Q: An arginine sits in the loop near this target's N-terminus, within the binding site. The target is a helix-turn-helix transcriptional regulator from Thalassomonas, possibly a single domain of it, and the binder is a 73-residue minibinder.

Target sequence: MDGRMLLNSKNLKKLRKIKGLSQEKLAQECKDHRIQLSIASIKRAETGKQVLYRTAAALASYYQVSIDEICSQPG

Starting binder: QSQIEILYNPISSVYLYFAENGLITREVIQITDQAEEIMAQADESGDSEEEQQLEQQLKKLLKKMKKLRKQHQ

The predicted pose of the binder on its target:
């Protein structure tokens, strides 16, 4: 296990668009909720790059969904 | 691009060690945030000289992560 996972970038973009947020605003919203999530991590998650489990957990926490709901297919 | 990911892989593996042991400290967060920033810059880079600089930065971060892990073992 390498501490990284692939998230569903389409689902993440949809969740962000539903809230009407830019990637920069999402990072600020996470900071306001005391969720550690950088804009670099958001950008990578939404462009189909592998991200740390911490990034997946942060996104799931902010969007109030399970990691399974934003996880890509098992590879 | 692929060299950058080869260097990033062990950083994420050491991060997993800290996560599994409940040792996600401010220092671990700062190092992994810096690594993610480097990866984001590499994703948009088309210049081999810049990519070599980013590789060296990742190597430094990997050394820091391994040193931190050794201190906690």
């Amino acid at each position: 296990m390498d501490g990284r996972m692939l998230l569903n970038s389409k689902n993440l973009k949809k969740l962000r668009k539903i809230k009407g947020l830019s990637q920069e605003k999402l990072a600020q919203e996470c900071k306001d909720h005391r969720i550690q999530l950088s804009i670099a991590s958001i950008k990578r998650a939404e462009t189909g790059k592998q991200v740390l489990y911490r990034t997946a957990a942060a996104l799931a926490s902010y969007y109030q969904v399970s990691i399974d709901e934003i996880c890509s297919q098992p590879g | 691009q692929s060299q950058i990911e080869i260097l990033y892989n062990p950083i994420s593996s050491v991060y997993l060690y800290f996560a599994e042991n409940g040792l996600i400290t401010r220092e671990v967060i700062q190092i992994t945030d810096q690594a993610e920033e480097i990866m984001a810059q590499a994703d948009e880079s088309g210049d081999s000289e810049e990519e070599q600089q980013l590789e060296q930065q990742l190597k430094k971060l990997l050394k820091k992560m391994k040193k931190l892990r050794k201190q906690h073992q």

What kind of evidence is there?

A: All structures and binding effects here come from computational prediction, not from experiments. Each candidate is compared with the parent sequence, the best design up to that point.

Q: What does Glu37Met do in the binder's second helix?

A: It is predicted to weaken binding. Glu37 only grazes target Ala40, and the candidate cannot be placed reliably, so the contacts offer no explanation.

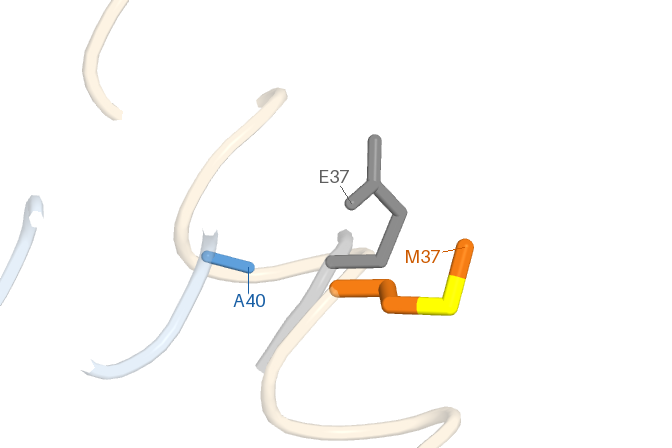
Glu37Met beside target Ala40, with the old side chain gray, the new one orange and the target blue. Here and below, any dashes link polar atoms that lie close in one sampled model; a bond that most other predictions lack is treated as absent in the text.

Q: And Ala19Arg, in the first helix?

A: It ranks lower. Ala19 has no consistent contact with the target, and the arginine version finds no dependable binding position, leaving the cause unclear.

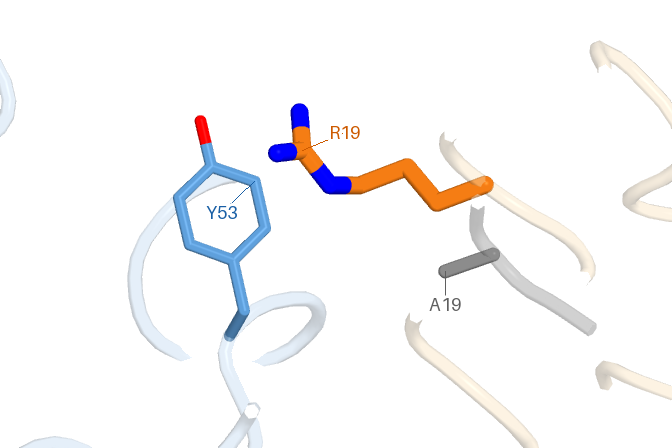
Ala19Arg with target Tyr53.

Q: What about Tyr8Phe/Ser12Gly, in the same helix?

A: Predicted affinity rises, and this becomes the parent sequence. Phe8 keeps the tyrosine's packing against target Arg4, the loop arginine, and adds target Leu52. Gly12 gives up serine's hydrogen bond to the target Asp2 backbone. Binder Glu36 gains a bond to the Leu52 backbone, while binder Tyr15 and Thr32 lose theirs to target Arg54. Trimming both side chains may let the helix settle closer, but neither mutation can be credited alone.

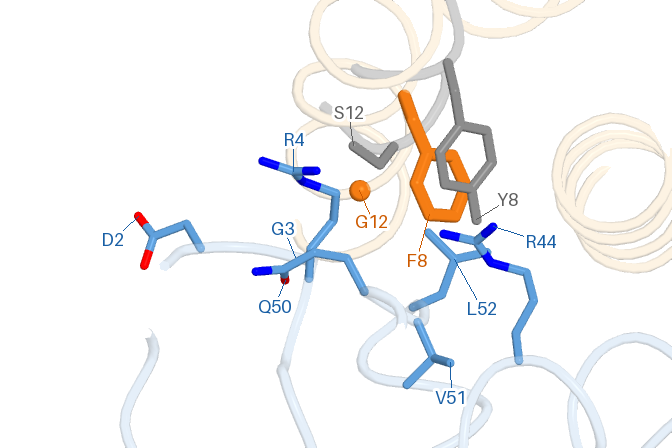
Tyr8Phe/Ser12Gly with target Asp2, Arg4 and Leu52.

Q: How does Asn9Val fare?

A: The candidate is predicted to bind more tightly and is kept. Valine loses asparagine's hydrogen bond to target Arg4 but still rests against it, perhaps suiting the nonpolar stretch of that side chain. Binder Ile29 and Thr32 regain contact with target Arg54, and binder Asp33 bonds to target Gln36.

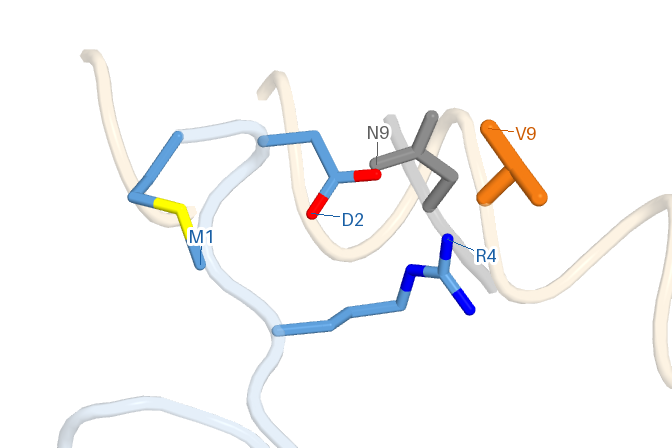
Asn9Val with target Met1, Asp2 and Arg4.

Q: What does Ala19Arg do on this parent sequence?

A: The ranking is essentially unchanged, so alanine stays. Arg19 lies against target Tyr53 and hydrogen-bonds to it, but binder Leu16 loses target Gly3 and Tyr53. The gain and loss may cancel.

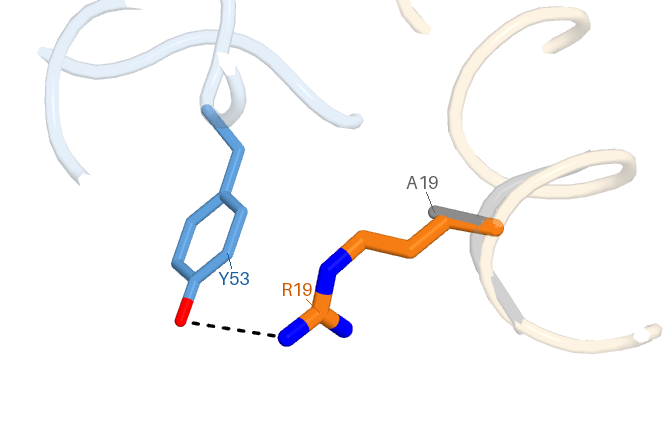
Ala19Arg beside target Tyr53.

Q: And Glu36Trp, in the second helix?

A: Predicted affinity falls sharply. Glu36 hydrogen-bonds to target Ser41, Thr55 and the Leu52 backbone. A bulky indole probably cannot replace a carboxylate among those partners, and no credible complex emerges.

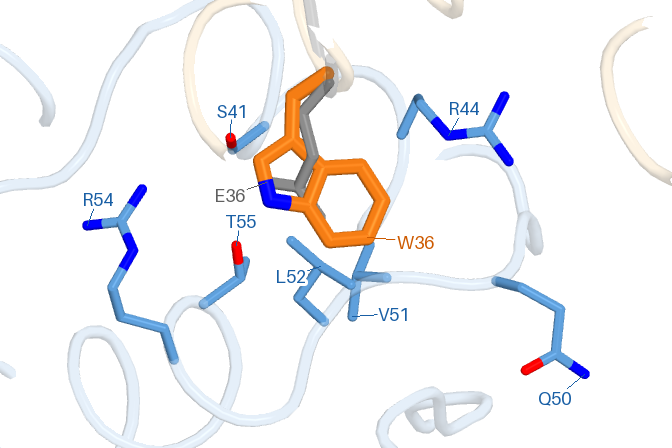
Glu36Trp laid onto the parent sequence's pose, with target Ser41, Leu52 and Thr55.

Q: What happens with Val9Asn/Gly12Glu?

A: It ranks far lower, with no trustworthy placement. Val9 leans on target Arg4, while Gly12 just skims target Asp2, Gly3, Arg4 and Leu52. Glutamate might crowd that space and repel Asp2, though the two mutations are not separated here.

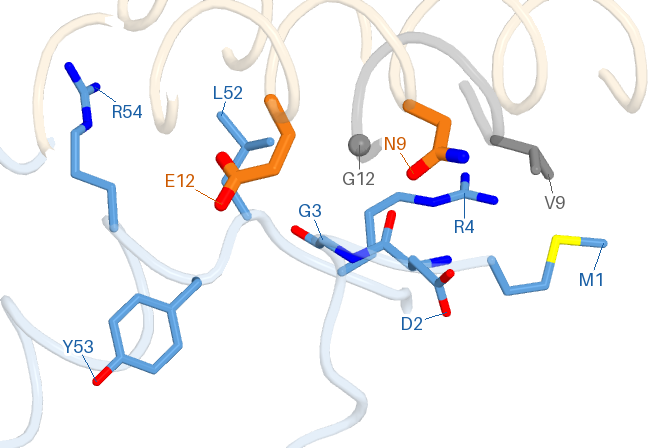
Val9Asn/Gly12Glu with target Asp2, Gly3, Arg4 and Leu52.

Q: And Arg26Gln/Glu37Met, both in the second helix?

A: The modelled interface improves, and both are carried forward. Neither residue at position 26 holds a steady contact, Met37 meets target Ala40 as glutamate does, and binder Asp33 loses its bond to target Gln36. These contacts do not explain the gain. Since Glu37Met alone ranks lower on the starting binder, its effect may depend on the surrounding sequence, or Gln26 may be responsible.

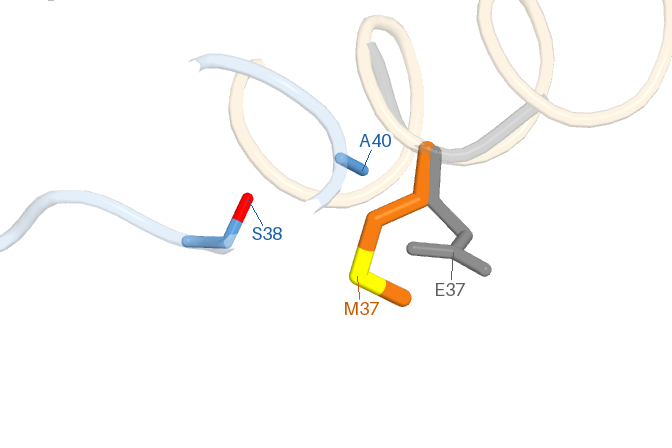
Glu37Met with target Ser38 and Ala40.

Q: What comes of Val9Phe/Ser13Lys, in the first helix?

A: This candidate is predicted to bind much more weakly. Both new side chains add packing against target Asp2, but binder Phe8, Ile29 and Asp43 lose packing with target Gln50, Arg54 and Arg44, respectively. Extra bulk beside the loop may shift the rest of the binder.

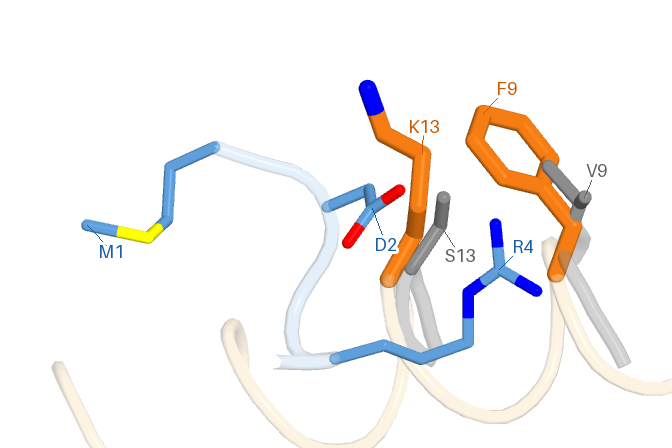
Val9Phe/Ser13Lys with target Met1, Asp2 and Arg4.

Q: What about Phe8Tyr by itself?

A: The modelled interface deteriorates markedly. Tyrosine retains target Arg4, Gln50 and Leu52 but loses Val51, and binder Asp43 stops packing against target Arg44. The only addition is a hydroxyl, which suggests that this spot poorly accommodates a polar tip on the ring.

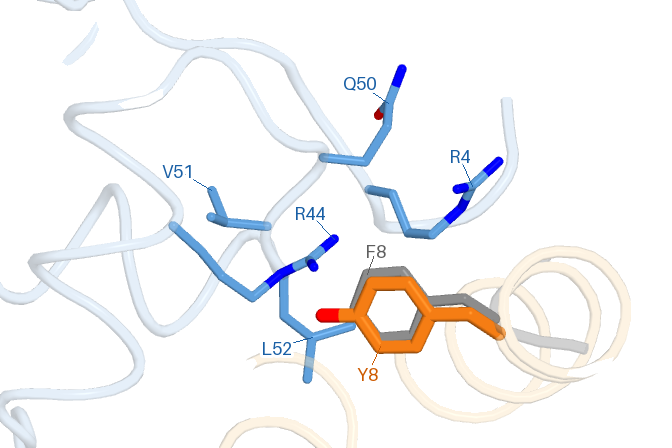
Phe8Tyr with target Arg4, Gln50, Val51 and Leu52.

Q: And Glu5Val/Leu16Glu, also in the first helix?

A: Predicted affinity drops steeply, and the binder's position becomes uncertain. In the parent sequence, Glu5 forms a salt bridge with target Arg44, and Leu16 nestles against target Met1, Gly3 and Tyr53. Removing the charge pair, putting a charge on that largely nonpolar patch, or both could be the cause.

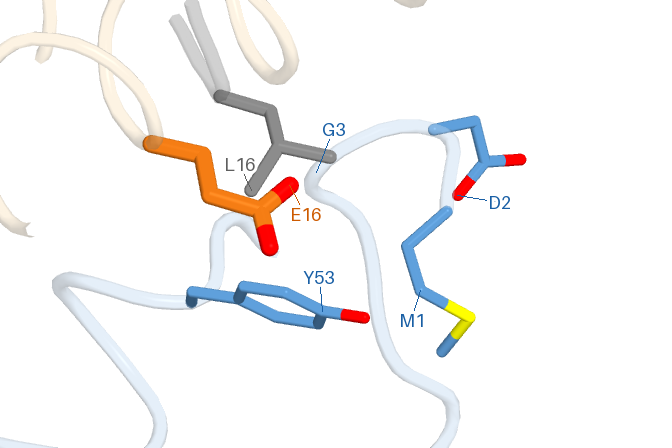
Leu16Glu with target Met1, Asp2, Gly3 and Tyr53.

Q: How does Gln30Asp do, in the second helix?

A: It is predicted to strengthen binding and joins the parent sequence. Gln30 has no lasting contact, whereas Asp30 hydrogen-bonds to target Gln36. Binder Gln26 and Asp33 also gain bonds to that glutamine, so the shorter, charged side chain may help organize a polar network.

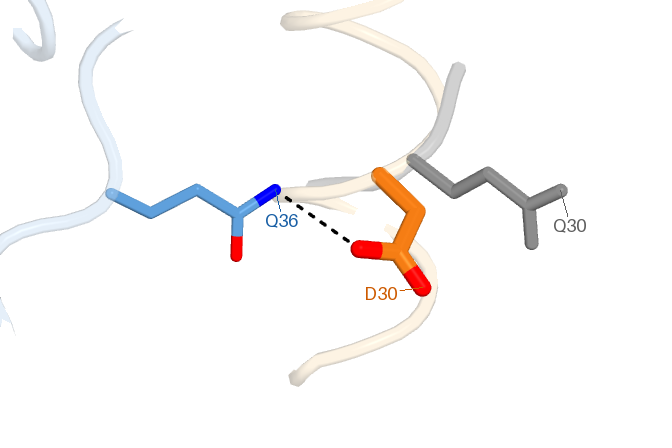
Gln30Asp with target Gln36.

Q: What about Ser13Leu/Ala19Arg?

A: It ranks lower. Leu13 keeps serine's backbone bond to target Asp2 and adds packing there, while Arg19 engages target Tyr53. However, binder Phe8, Tyr15 and Leu16 lose target Val51, Tyr53 and Gly3, respectively, which may outweigh the additions.

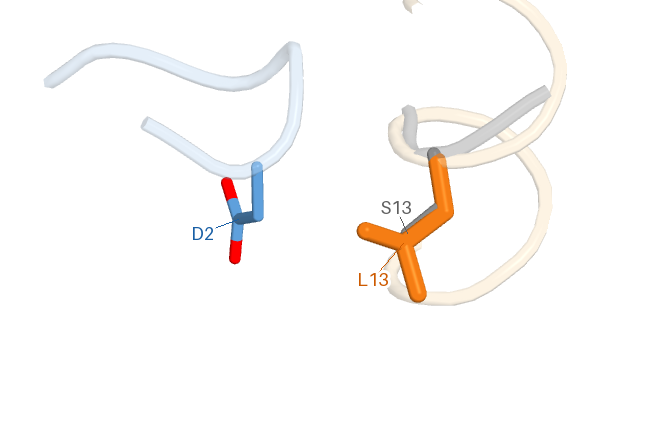
Ser13Leu beside target Asp2.

Q: And Val9Asn alone?

A: Binding is predicted to weaken. Asparagine still touches target Arg4, but without a hydrogen bond. Binder Phe8, Leu16 and Asp43 lose packing with target Val51, Tyr53 and Arg44, respectively, so valine may help seat the wider interface.

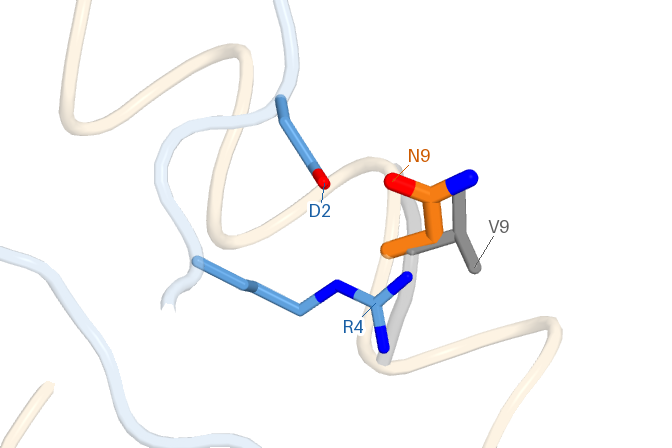
Val9Asn with target Asp2 and Arg4.

Q: What does Val9Asn/Glu51Leu do?

A: That candidate ranks far lower. Asn9 does hydrogen-bond to target Arg4 here, yet binder Phe8 loses target Val51 and binder Tyr15 loses target Tyr53. Binder position 51, in the third helix, has no stable target contact either way, so the size of the drop is unexplained.

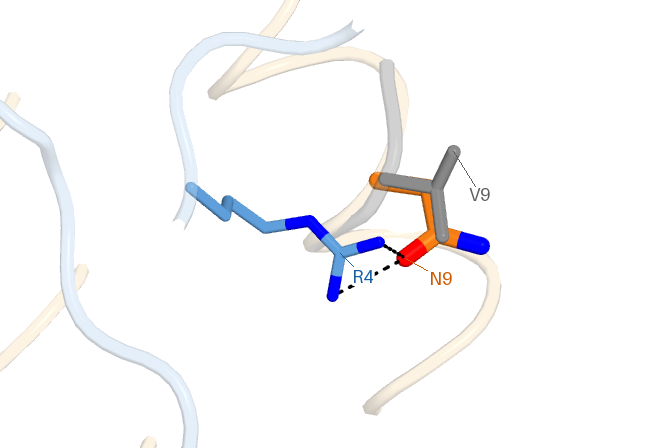
Val9Asn beside target Arg4.

Q: And Ser13Leu alone?

A: Predicted affinity falls. Leucine packs against target Asp2, but the backbone hydrogen bond there disappears, as does binder Asp43's contact with target Lys49. New contacts, including a salt bridge from binder Glu5 to target Arg4, apparently do not compensate.

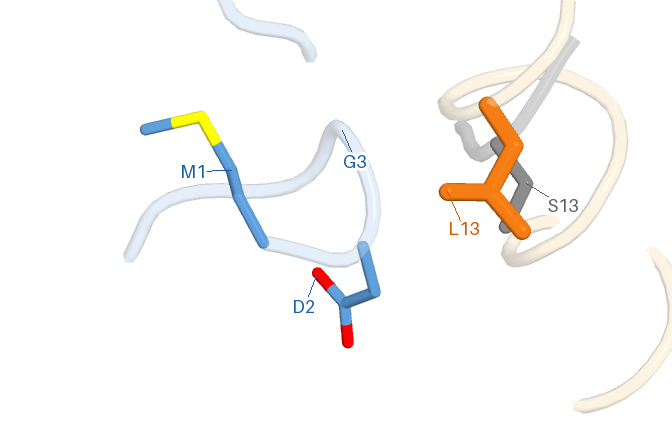
Ser13Leu with target Met1, Asp2 and Gly3.

Q: What about the two together, Val9Asn/Ser13Leu?

A: The candidate ranks about level with the parent sequence, which stays. Asn9 now bonds to the target Gly3 backbone, and Leu13 trades the backbone bond for packing across target Met1, Asp2 and Gly3, while binder Leu16 loses Met1 and Gly3. Each mutation alone ranks lower, so together they may find another way to hold the loop.

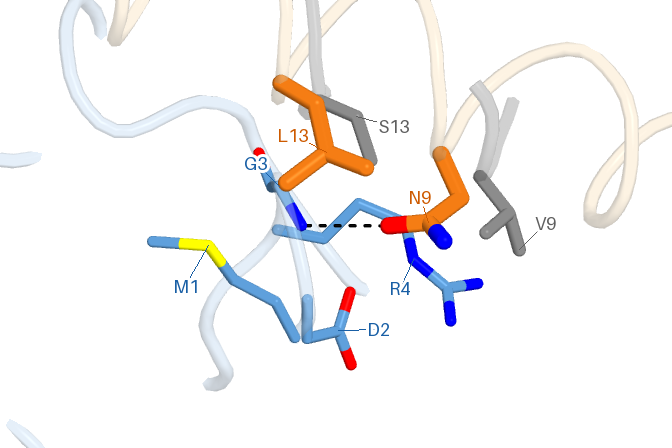
Val9Asn/Ser13Leu with target Met1, Asp2, Gly3 and Arg4.

Q: And Phe8Gln/Gly12Ser?

A: It is predicted to bind far more weakly, without a reliable bound arrangement. Glutamine removes the ring lying against target Arg4, Gln50, Val51 and Leu52, and serine adds a side chain where glycine skims the target. Either could contribute.

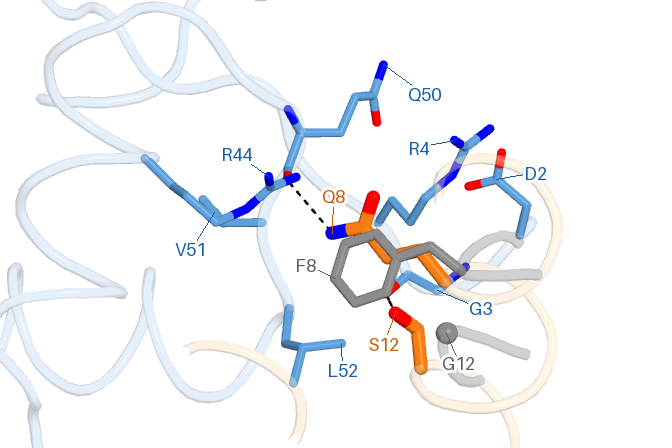
Phe8Gln/Gly12Ser with target Asp2, Arg4, Gln50, Val51 and Leu52.

Q: Which design ranks highest overall?

A: The one carrying Tyr8Phe/Asn9Val/Ser12Gly/Arg26Gln/Gln30Asp/Glu37Met. It ranks far above the start, and its interface is predicted with confidence.

Its sequence: QSQIEILFVPIGSVYLYFAENGLITQEVIDITDQAEMIMAQADESGDSEEEQQLEQQLKKLLKKMKKLRKQHQ

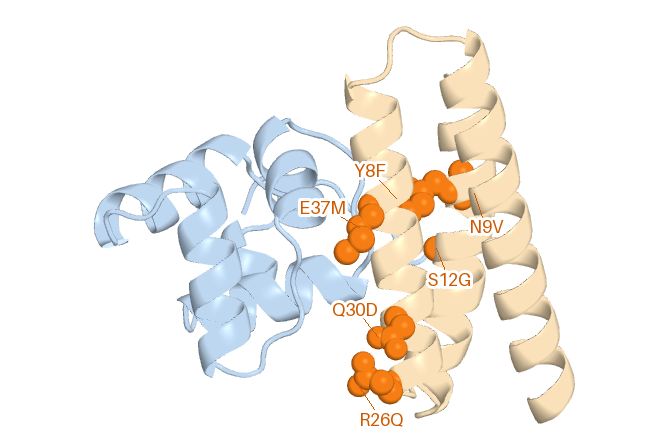
The whole complex, with the target pale blue, the binder pale orange and side chains that differ from the start as orange spheres.

Q: What does this target want from a binder?

A: On the binder's first helix, the predictions favor a nonpolar ring at position 8 against target Arg4, Val51 and Leu52, a compact valine at 9 and a small serine at 13, whose backbone bonds to target Asp2. They also favor glycine at 12, an acid at 5 for target Arg44 and leucine at 16 for target Met1 and Tyr53, though that evidence comes from paired mutations.

On the second helix, they favor polar partners: Glu36 for target Ser41, Thr55 and the Leu52 backbone, and Asp30 for target Gln36. Binder Asp33 and Asp43 form modelled salt bridges with target Arg54 and Arg44, although no candidate varies them.

The predictions argue against a hydroxyl on the ring at binder position 8, tryptophan at 36 and, less certainly, bulk or charge at 9, 12 and 13. Arginine at 19 brings no predicted benefit, and added contacts tend not to help when existing packing is lost in exchange.